Client: The target is a DUF493 domain-containing protein from Bacteroidota: METDTTEERLTRLLENQQWPLRYMFKFIVPNRDGNVDKVNQLMPSNGKLSYKHTPNLQYVSITCVAQMHSAEEIVGITSRVVAIPGAMAL

The starting antibody Fv, numbered sequentially along each chain, is: VH: QVQLQESGGGLVQPRGSLKLSCAASGFTFSKYSMNWVRQAPGKGLEWVARIENKADSYATYYADSVRDRFTISRDDSQSMLYLQMNNLKTEDTGIYYCVRVMGGYIFDYWGQGTTLTVSS VL: DIQLTQSPSSLAVSAGEKVTMNCKSSQNLSDEDGDSNRLAWYRQKPGQSPKLLIYWALIRKSGVPDRFTGSGSGTDFTLTISSVQAEDLAVYYCKQSRDLPTFGGGTKLEIK

Modelled complex:
Amino acid sequence: METDTTEERLTRLLENQQWPLRYMFKFIVPNRDGNVDKVNQLMPSNGKLSYKHTPNLQYVSITCVAQMHSAEEIVGITSRVVAIPGAMAL
Amino acid sequence: QVQLQESGGGLVQPRGSLKLSCAASGFTFSKYSMNWVRQAPGKGLEWVARIENKADSYATYYADSVRDRFTISRDDSQSMLYLQMNNLKTEDTGIYYCVRVMGGYIFDYWGQGTTLTVSS
Amino acid sequence: DIQLTQSPSSLAVSAGEKVTMNCKSSQNLSDEDGDSNRLAWYRQKPGQSPKLLIYWALIRKSGVPDRFTGSGSGTDFTLTISSVQAEDLAVYYCKQSRDLPTFGGGTKLEIK
Repeated sequence: METDTTEERLTRLLENQQWPLRYMFKFIVPNRDGNVDKVNQLMPSNGKLSYKHTPNLQYVSITCVAQMHSAEEIVGITSRVVAIPGAMAL
Repeated sequence: QVQLQESGGGLVQPRGSLKLSCAASGFTFSKYSMNWVRQAPGKGLEWVARIENKADSYATYYADSVRDRFTISRDDSQSMLYLQMNNLKTEDTGIYYCVRVMGGYIFDYWGQGTTLTVSS
Repeated sequence: DIQLTQSPSSLAVSAGEKVTMNCKSSQNLSDEDGDSNRLAWYRQKPGQSPKLLIYWALIRKSGVPDRFTGSGSGTDFTLTISSVQAEDLAVYYCKQSRDLPTFGGGTKLEIK
């Protein structure tokens, strides 16, 4: 039995939510190839952004807290970020 | 690709009024907070005003130097940003830039600027 | 208001040299809960509008050459150009956004 995709898992978790809601995006990306900026360009423009490096500076954790208006918005953003090589949604 | 084009600058007498416009293209304008930044001749950069998007209720903020004289506004259906400037002073002279905001506070794209000259 | 002081006010170097310029803030620019310092660097070439180089003190904007590096935290920040090119002739500004935005006075870089 194959595991669900990130998109499928998020869709199930968000099916019965009341909207709008305040959602926390959290991603880990390799700190190369402009990945941090690629992720940030996909976030809601007025989201509250922060980041932390791993101790060896090879990865960055990006957090964005924003008011979201549908599961489709959240899933769409998440799907585009995880398409970045080495990126993971948390 | 992101483009921001300012217009409406010109020569105005002190205490006069002028409205600047900024046409945006290449992105979903309604999702972004927008700003005006100015630069006096031969001087540095000065933030002027901000307008948030609909999700933040179009909240506005102004530098003290322009408060009560300038009004920032937007028309999301036409992808336009505006700056109404009243009671102009010679110190308002400069180039005015339309600026897009990423992440709530990062000025990631700037227009070419439009020049305002306030002179007797 | 948060004041930003840039140094030096100007400098001239030969192409290929390393350049370091500084921005000092009157207040700590770090986020309360994270590593994010709300400090950005902009380049303004003669006759052009500013362009974003670095944000969060450390993060290079997409399309900016690798020779540009940001460093520092808290109140002391540095922009480094590892091997200056002729096209780097510009004024460089730092900007904070921990509060309503303010800019430094700029550092003018000339290339010989």

Consultant: All structures and binding effects here are computed predictions rather than measurements.

Client: With H: and L: marking heavy and light chains, and target residues unprefixed, is L:G34N + L:I59P better, worse or the same?

Consultant: Far worse, by prediction. L:G34 in CDR-L1 grazes Y51 and K52, while L:I59 in CDR-L2 rests against helical V36. The variant has no reliable pose. Proline may distort its loop, but the replacements cannot be separated.

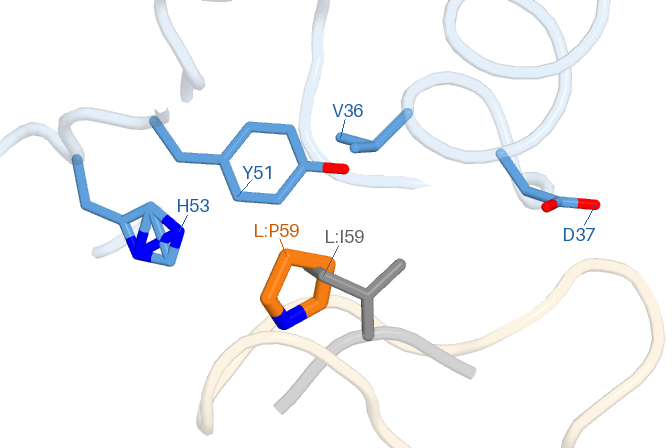
L:I59P near V36, D37, Y51 and H53, with old side chains gray, new ones orange and target residues blue. Dashes in these pictures mark polar contacts in a single prediction; the text follows the consensus of the predictions, so the two can differ.

Client: What would you expect L:S36F to do to binding strength?

Consultant: Probably weaken it greatly. This CDR-L1 serine lies against strand residues S50 and Y51, hydrogen-bonding to the Y51 backbone. Phenylalanine leaves no credible pose, plausibly because it is bulky and lacks the hydroxyl.

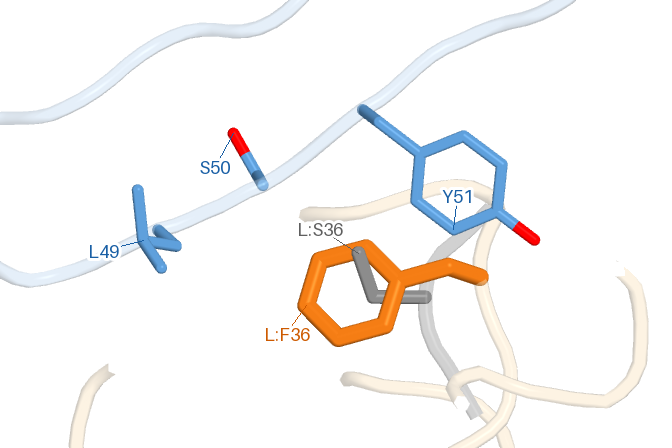
L:S36F beside L49, S50 and Y51.

Client: Would H:G104S + L:D31Y + L:S36Y make the binder better?

Consultant: Probably not; it looks far worse. H:G104 in CDR-H3 pairs backbones with S45, and L:D31 skims L49 and S50. No dependable complex emerges. Another ring at L:36 is the suspect, though the other replacements could contribute.

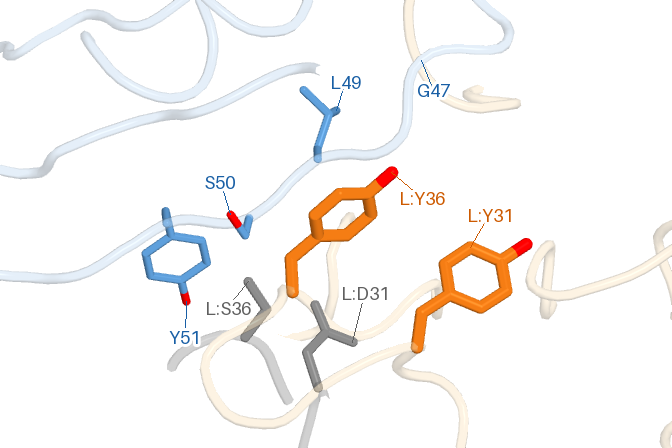
L:S36Y and L:D31Y with G47, L49, S50 and Y51.

Client: Is complex formation favored or disfavored by H:G104D + L:D35W + L:I59L?

Consultant: Strongly disfavored in the prediction. L:D35 in CDR-L1 pairs backbones with Y51 and lies against K52, where an acid seems better suited than tryptophan. With no trustworthy pose, blame remains unassigned.

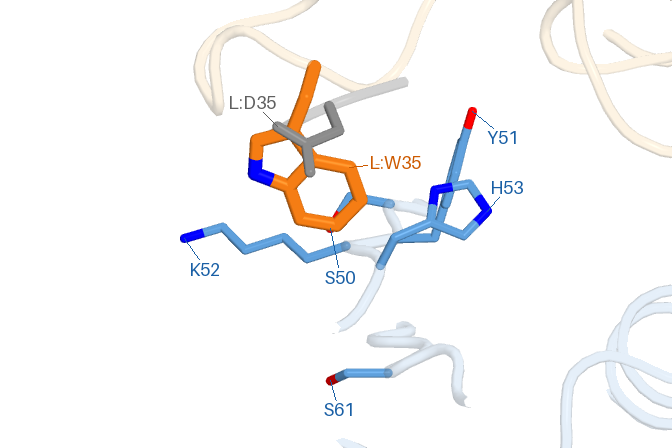
L:D35W, laid onto the earlier pose, near S50, Y51, K52 and H53.

Client: Is L:I59V better, worse or the same as the parent sequence?

Consultant: About the same, as modeled. Valine keeps the hydrophobic contact with V36, so isoleucine's extra carbon appears dispensable. The parent sequence stays.

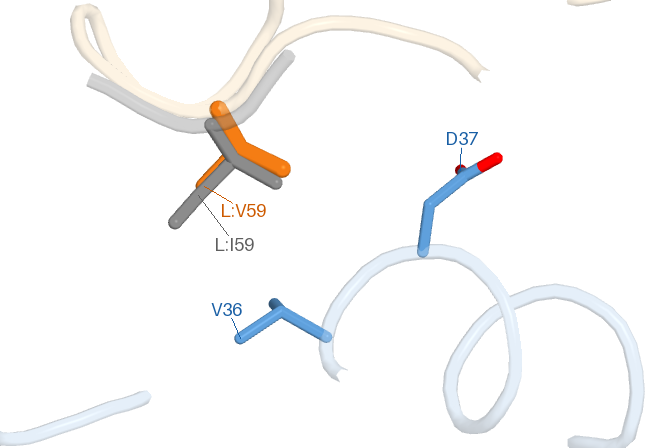
L:I59V beside V36 and D37.

Client: What should L:R60Y do to binding, if anything?

Consultant: Probably weaken it severely. This CDR-L2 arginine only brushes D37, yet tyrosine leaves the pose uncertain. The contacts don't explain so large a loss.

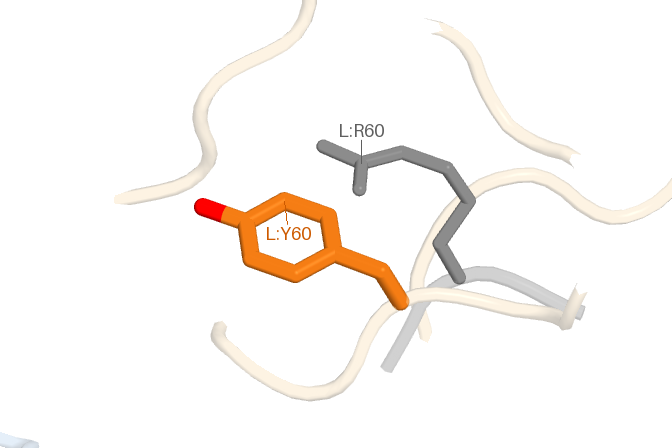
L:R60Y, with no target residue close enough to draw.

Client: Would H:G103N + L:G34N + L:W56M improve the binder?

Consultant: Probably, yes, and this becomes the parent sequence. In CDR-H3, H:G103 hardly reaches the target, whereas H:N103 hydrogen-bonds to the P44 and S45 backbones and touches L49. In CDR-L2, L:W56 contacts V36, N40, L49 and Y51; methionine packs only against Y51, which L:I59 now also reaches. L:N34 makes no lasting contact. The new loop bonds may help, but no replacement is isolated.

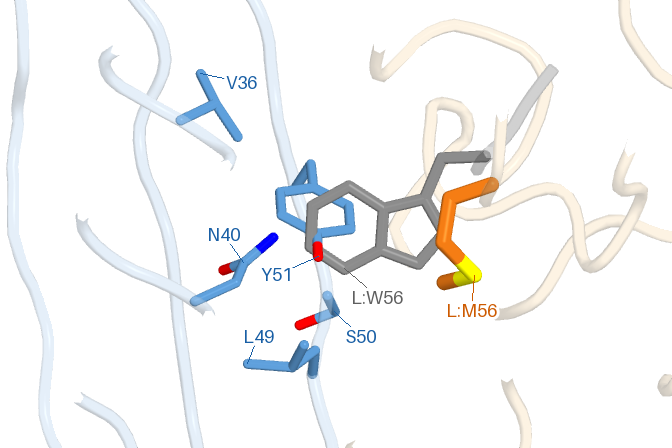
L:W56M among V36, N40, L49, S50 and Y51.

Client: Does L:D33M + L:I59M favor or disfavor the complex?

Consultant: It is predicted to disfavor it. L:33 in CDR-L1 goes from skimming K52 to touching M24, while L:59 keeps V36 and Y51 but trades D37 for V60. L:D35 loses its bond to the H53 backbone, and framework L:Y55 its packing against D37. Those losses may outweigh the added contacts.

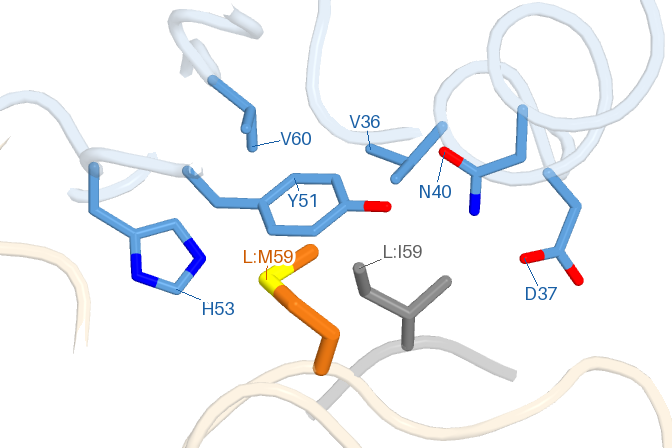
L:I59M with V36, D37, Y51 and V60.

Client: Is the L:S62D variant better, worse or the same?

Consultant: Worse, by prediction. This CDR-L2 serine hydrogen-bonds to D37 and Q41. Aspartate keeps the backbone bond and touches K38, but loses the side-chain bonds and puts negative charge beside D37, which likely repels it.

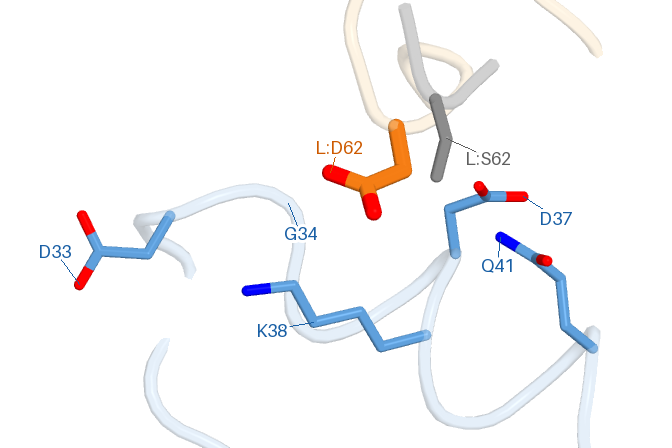
L:S62D near D37, K38 and Q41.

Client: What do you expect from H:G104S + H:Y105S?

Consultant: Probably stronger binding, so both are carried forward. H:G104 only grazes S45 in this parent sequence; serine pairs backbones with S45 and G47, adds another bond to G47 and touches N46. H:N103 and L:R38 gain bonds to the N40 and L49 backbones. H:105 has no steady contact either way, though it could matter indirectly. The earlier loss involving H:G104S may therefore reflect its companions.

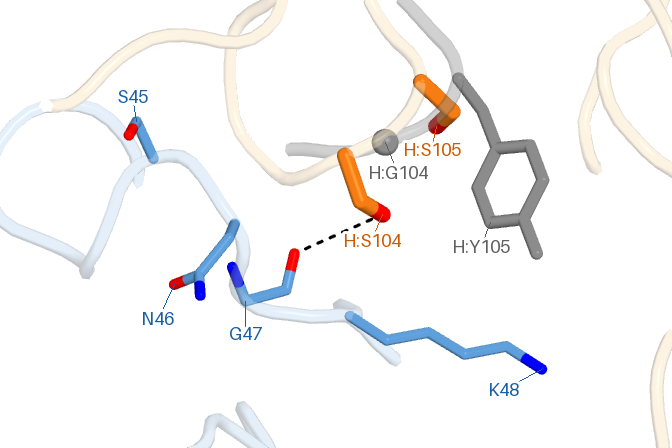
H:G104S and H:Y105S by S45, N46, G47 and K48.

Client: Would H:Y32H make it better?

Consultant: Probably not; it looks unchanged. Either ring at this CDR-H1 position rests on S45. CDR-H3 loses backbone bonds to S45 but gains one to L49, perhaps an even trade.

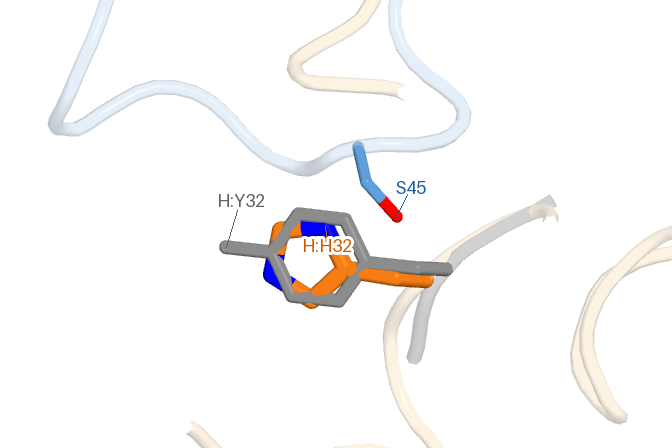
H:Y32H beside S45.

Client: Is complex formation favored by L:L58V?

Consultant: Strongly disfavored, as computed. This CDR-L2 leucine skims Y51 and H53, and valine settles against H53. However, heavy-chain contacts with S45, Q41 and the N40 backbone disappear, suggesting that a small local change shifts the whole fit.

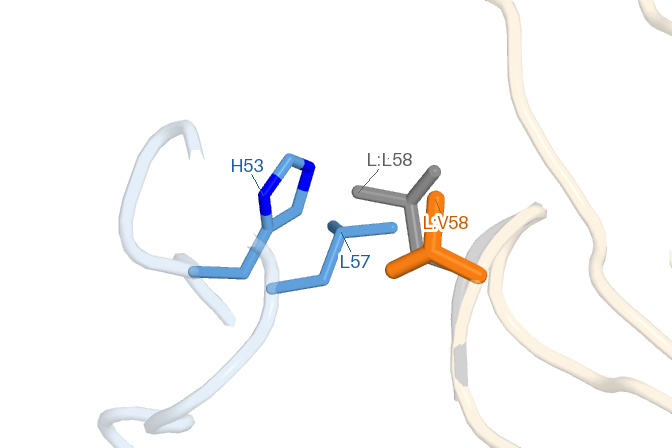
L:L58V near H53 and L57, with the old binder laid onto the new pose.

Client: How does L:D35L + L:I59M + L:K61L compare with the parent sequence?

Consultant: Far worse in the model. L:D35 holds Y51, K52 and H53, whereas leucine makes no steady contact. L:K61 in CDR-L2 gives up its salt bridge to D37, and L:M59 again swaps D37 for V60. Removing polar anchors on both strand and helix is the likely cost, though their shares are unknown.

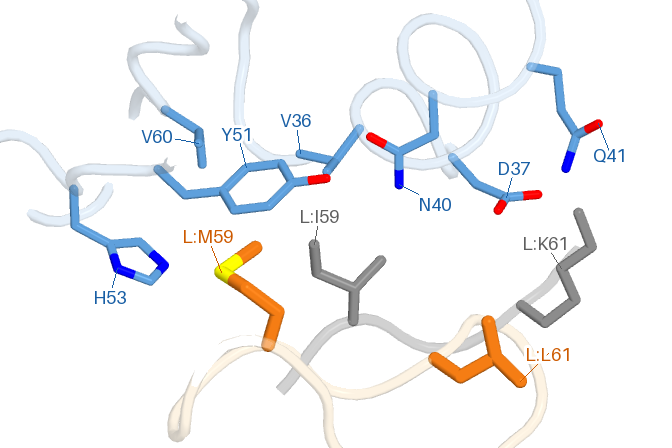
L:I59M and L:K61L with V36, D37, Y51 and V60.

Client: What would L:D33F do to binding strength?

Consultant: Probably weaken it. The aspartate scarcely meets Y51; phenylalanine reaches S50, but L:M56 loses a backbone bond to Y51. As with methionine here, extra hydrophobic contact apparently fails to compensate.

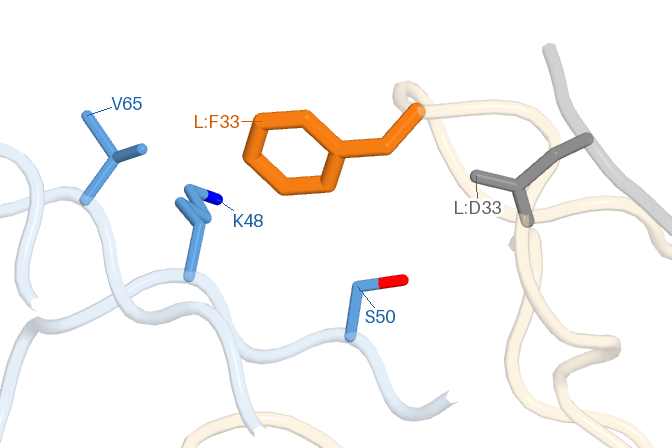
L:D33F near K48, S50 and V65, with the old binder laid onto the new pose.

Client: Would L:D35F + L:S36W + L:Y55L be an improvement?

Consultant: Probably not; it looks far worse, with no convincing pose. L:D35 and L:S36 bond to the strand's backbone, and L:Y55 hydrogen-bonds to D37 and N40. Larger or less polar side chains plausibly disrupt both patches.

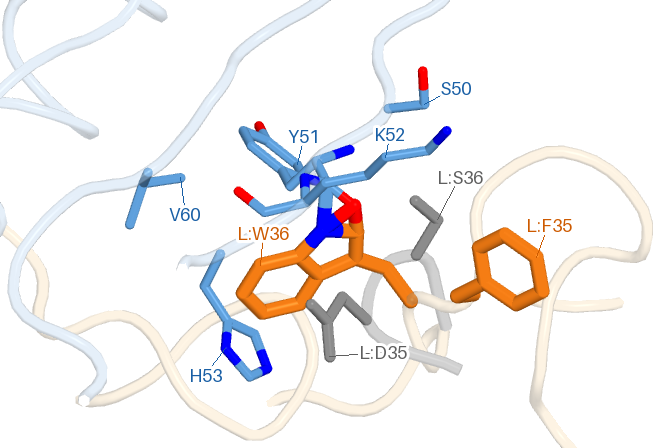
L:S36W and L:D35F along S50, Y51, K52 and H53.

Client: Does H:Y32T + L:L58F + L:S62V favor the complex or disfavor it?

Consultant: Neither; predicted formation is about unchanged, so none is kept. H:T32 lets go of S45, while L:F58 goes beyond leucine's glancing contact to pack against Y51, H53 and V60. L:V62 loses serine's side-chain bonds but keeps the backbone bond to D37 and touches G34. Gains and losses may cancel.

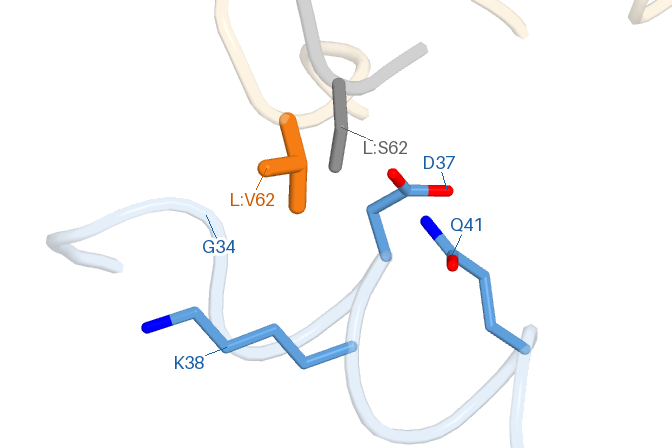
L:S62V near G34, D37, K38 and Q41.

Client: Is H:N103A better, worse or the same?

Consultant: Better, by prediction, and it is kept. Asparagine bonds to the N40 and S45 backbones; alanine instead nestles against G47 and L49. H:S104 trades some bonds at S45 and G47 for packing and a backbone contact at L49, and H:M102 moves from Q41 to N40. A close fit seems to matter more here than asparagine's hydrogen bonds.

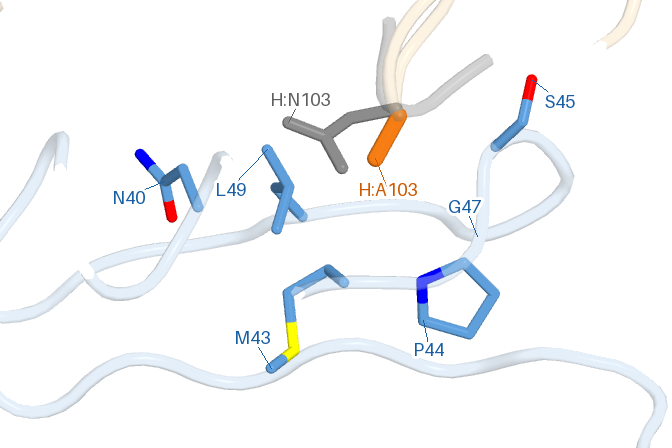
H:N103A with N40, S45, G47 and L49.

Client: Which design is best overall?

Consultant: The one carrying H:G103A + H:G104S + H:Y105S + L:G34N + L:W56M, predicted to be far better than the start, with a confidently modeled interface: VH: QVQLQESGGGLVQPRGSLKLSCAASGFTFSKYSMNWVRQAPGKGLEWVARIENKADSYATYYADSVRDRFTISRDDSQSMLYLQMNNLKTEDTGIYYCVRVMASSIFDYWGQGTTLTVSS VL: DIQLTQSPSSLAVSAGEKVTMNCKSSQNLSDEDNDSNRLAWYRQKPGQSPKLLIYMALIRKSGVPDRFTGSGSGTDFTLTISSVQAEDLAVYYCKQSRDLPTFGGGTKLEIK

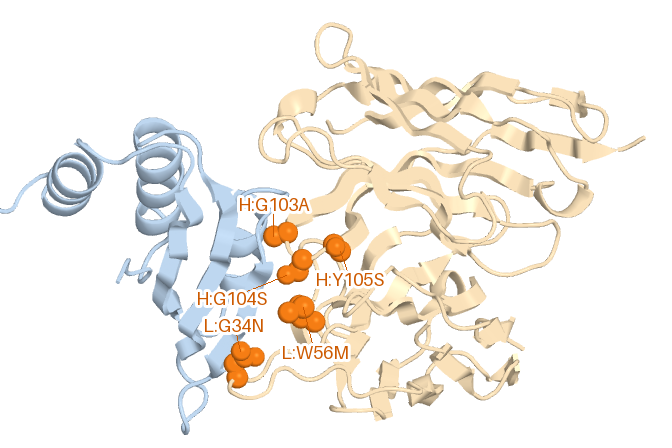
The final complex, with target pale blue, binder pale orange and side chains differing from the start as orange spheres.

Client: What does this target want from a binder?

Consultant: The predictions favor small side chains against S45 through L49: alanine at H:103 and serine at H:104, which arrived together with H:Y105S. H:D56 adds a hydrogen bond to N46.

Along S50 to H53, they favor compact polar residues that bond to the strand's backbone, namely L:D35 and L:S36. Hydrophobic contact comes from L:M56 on Y51 and L:I59 on V36 and Y51, with valine tolerated at L:59 in the starting design. Around D37, N40 and Q41, they favor hydrogen-bond donors and positive charge: L:Y55, L:K61 and L:S62.

They argue against aromatics at L:36, an acid at L:62 and large hydrophobic residues at L:33 or L:35, though L:35 changes only in combinations. L:L58V and L:R60Y are also disfavored, so even residues with little target contact cannot be assumed free to change.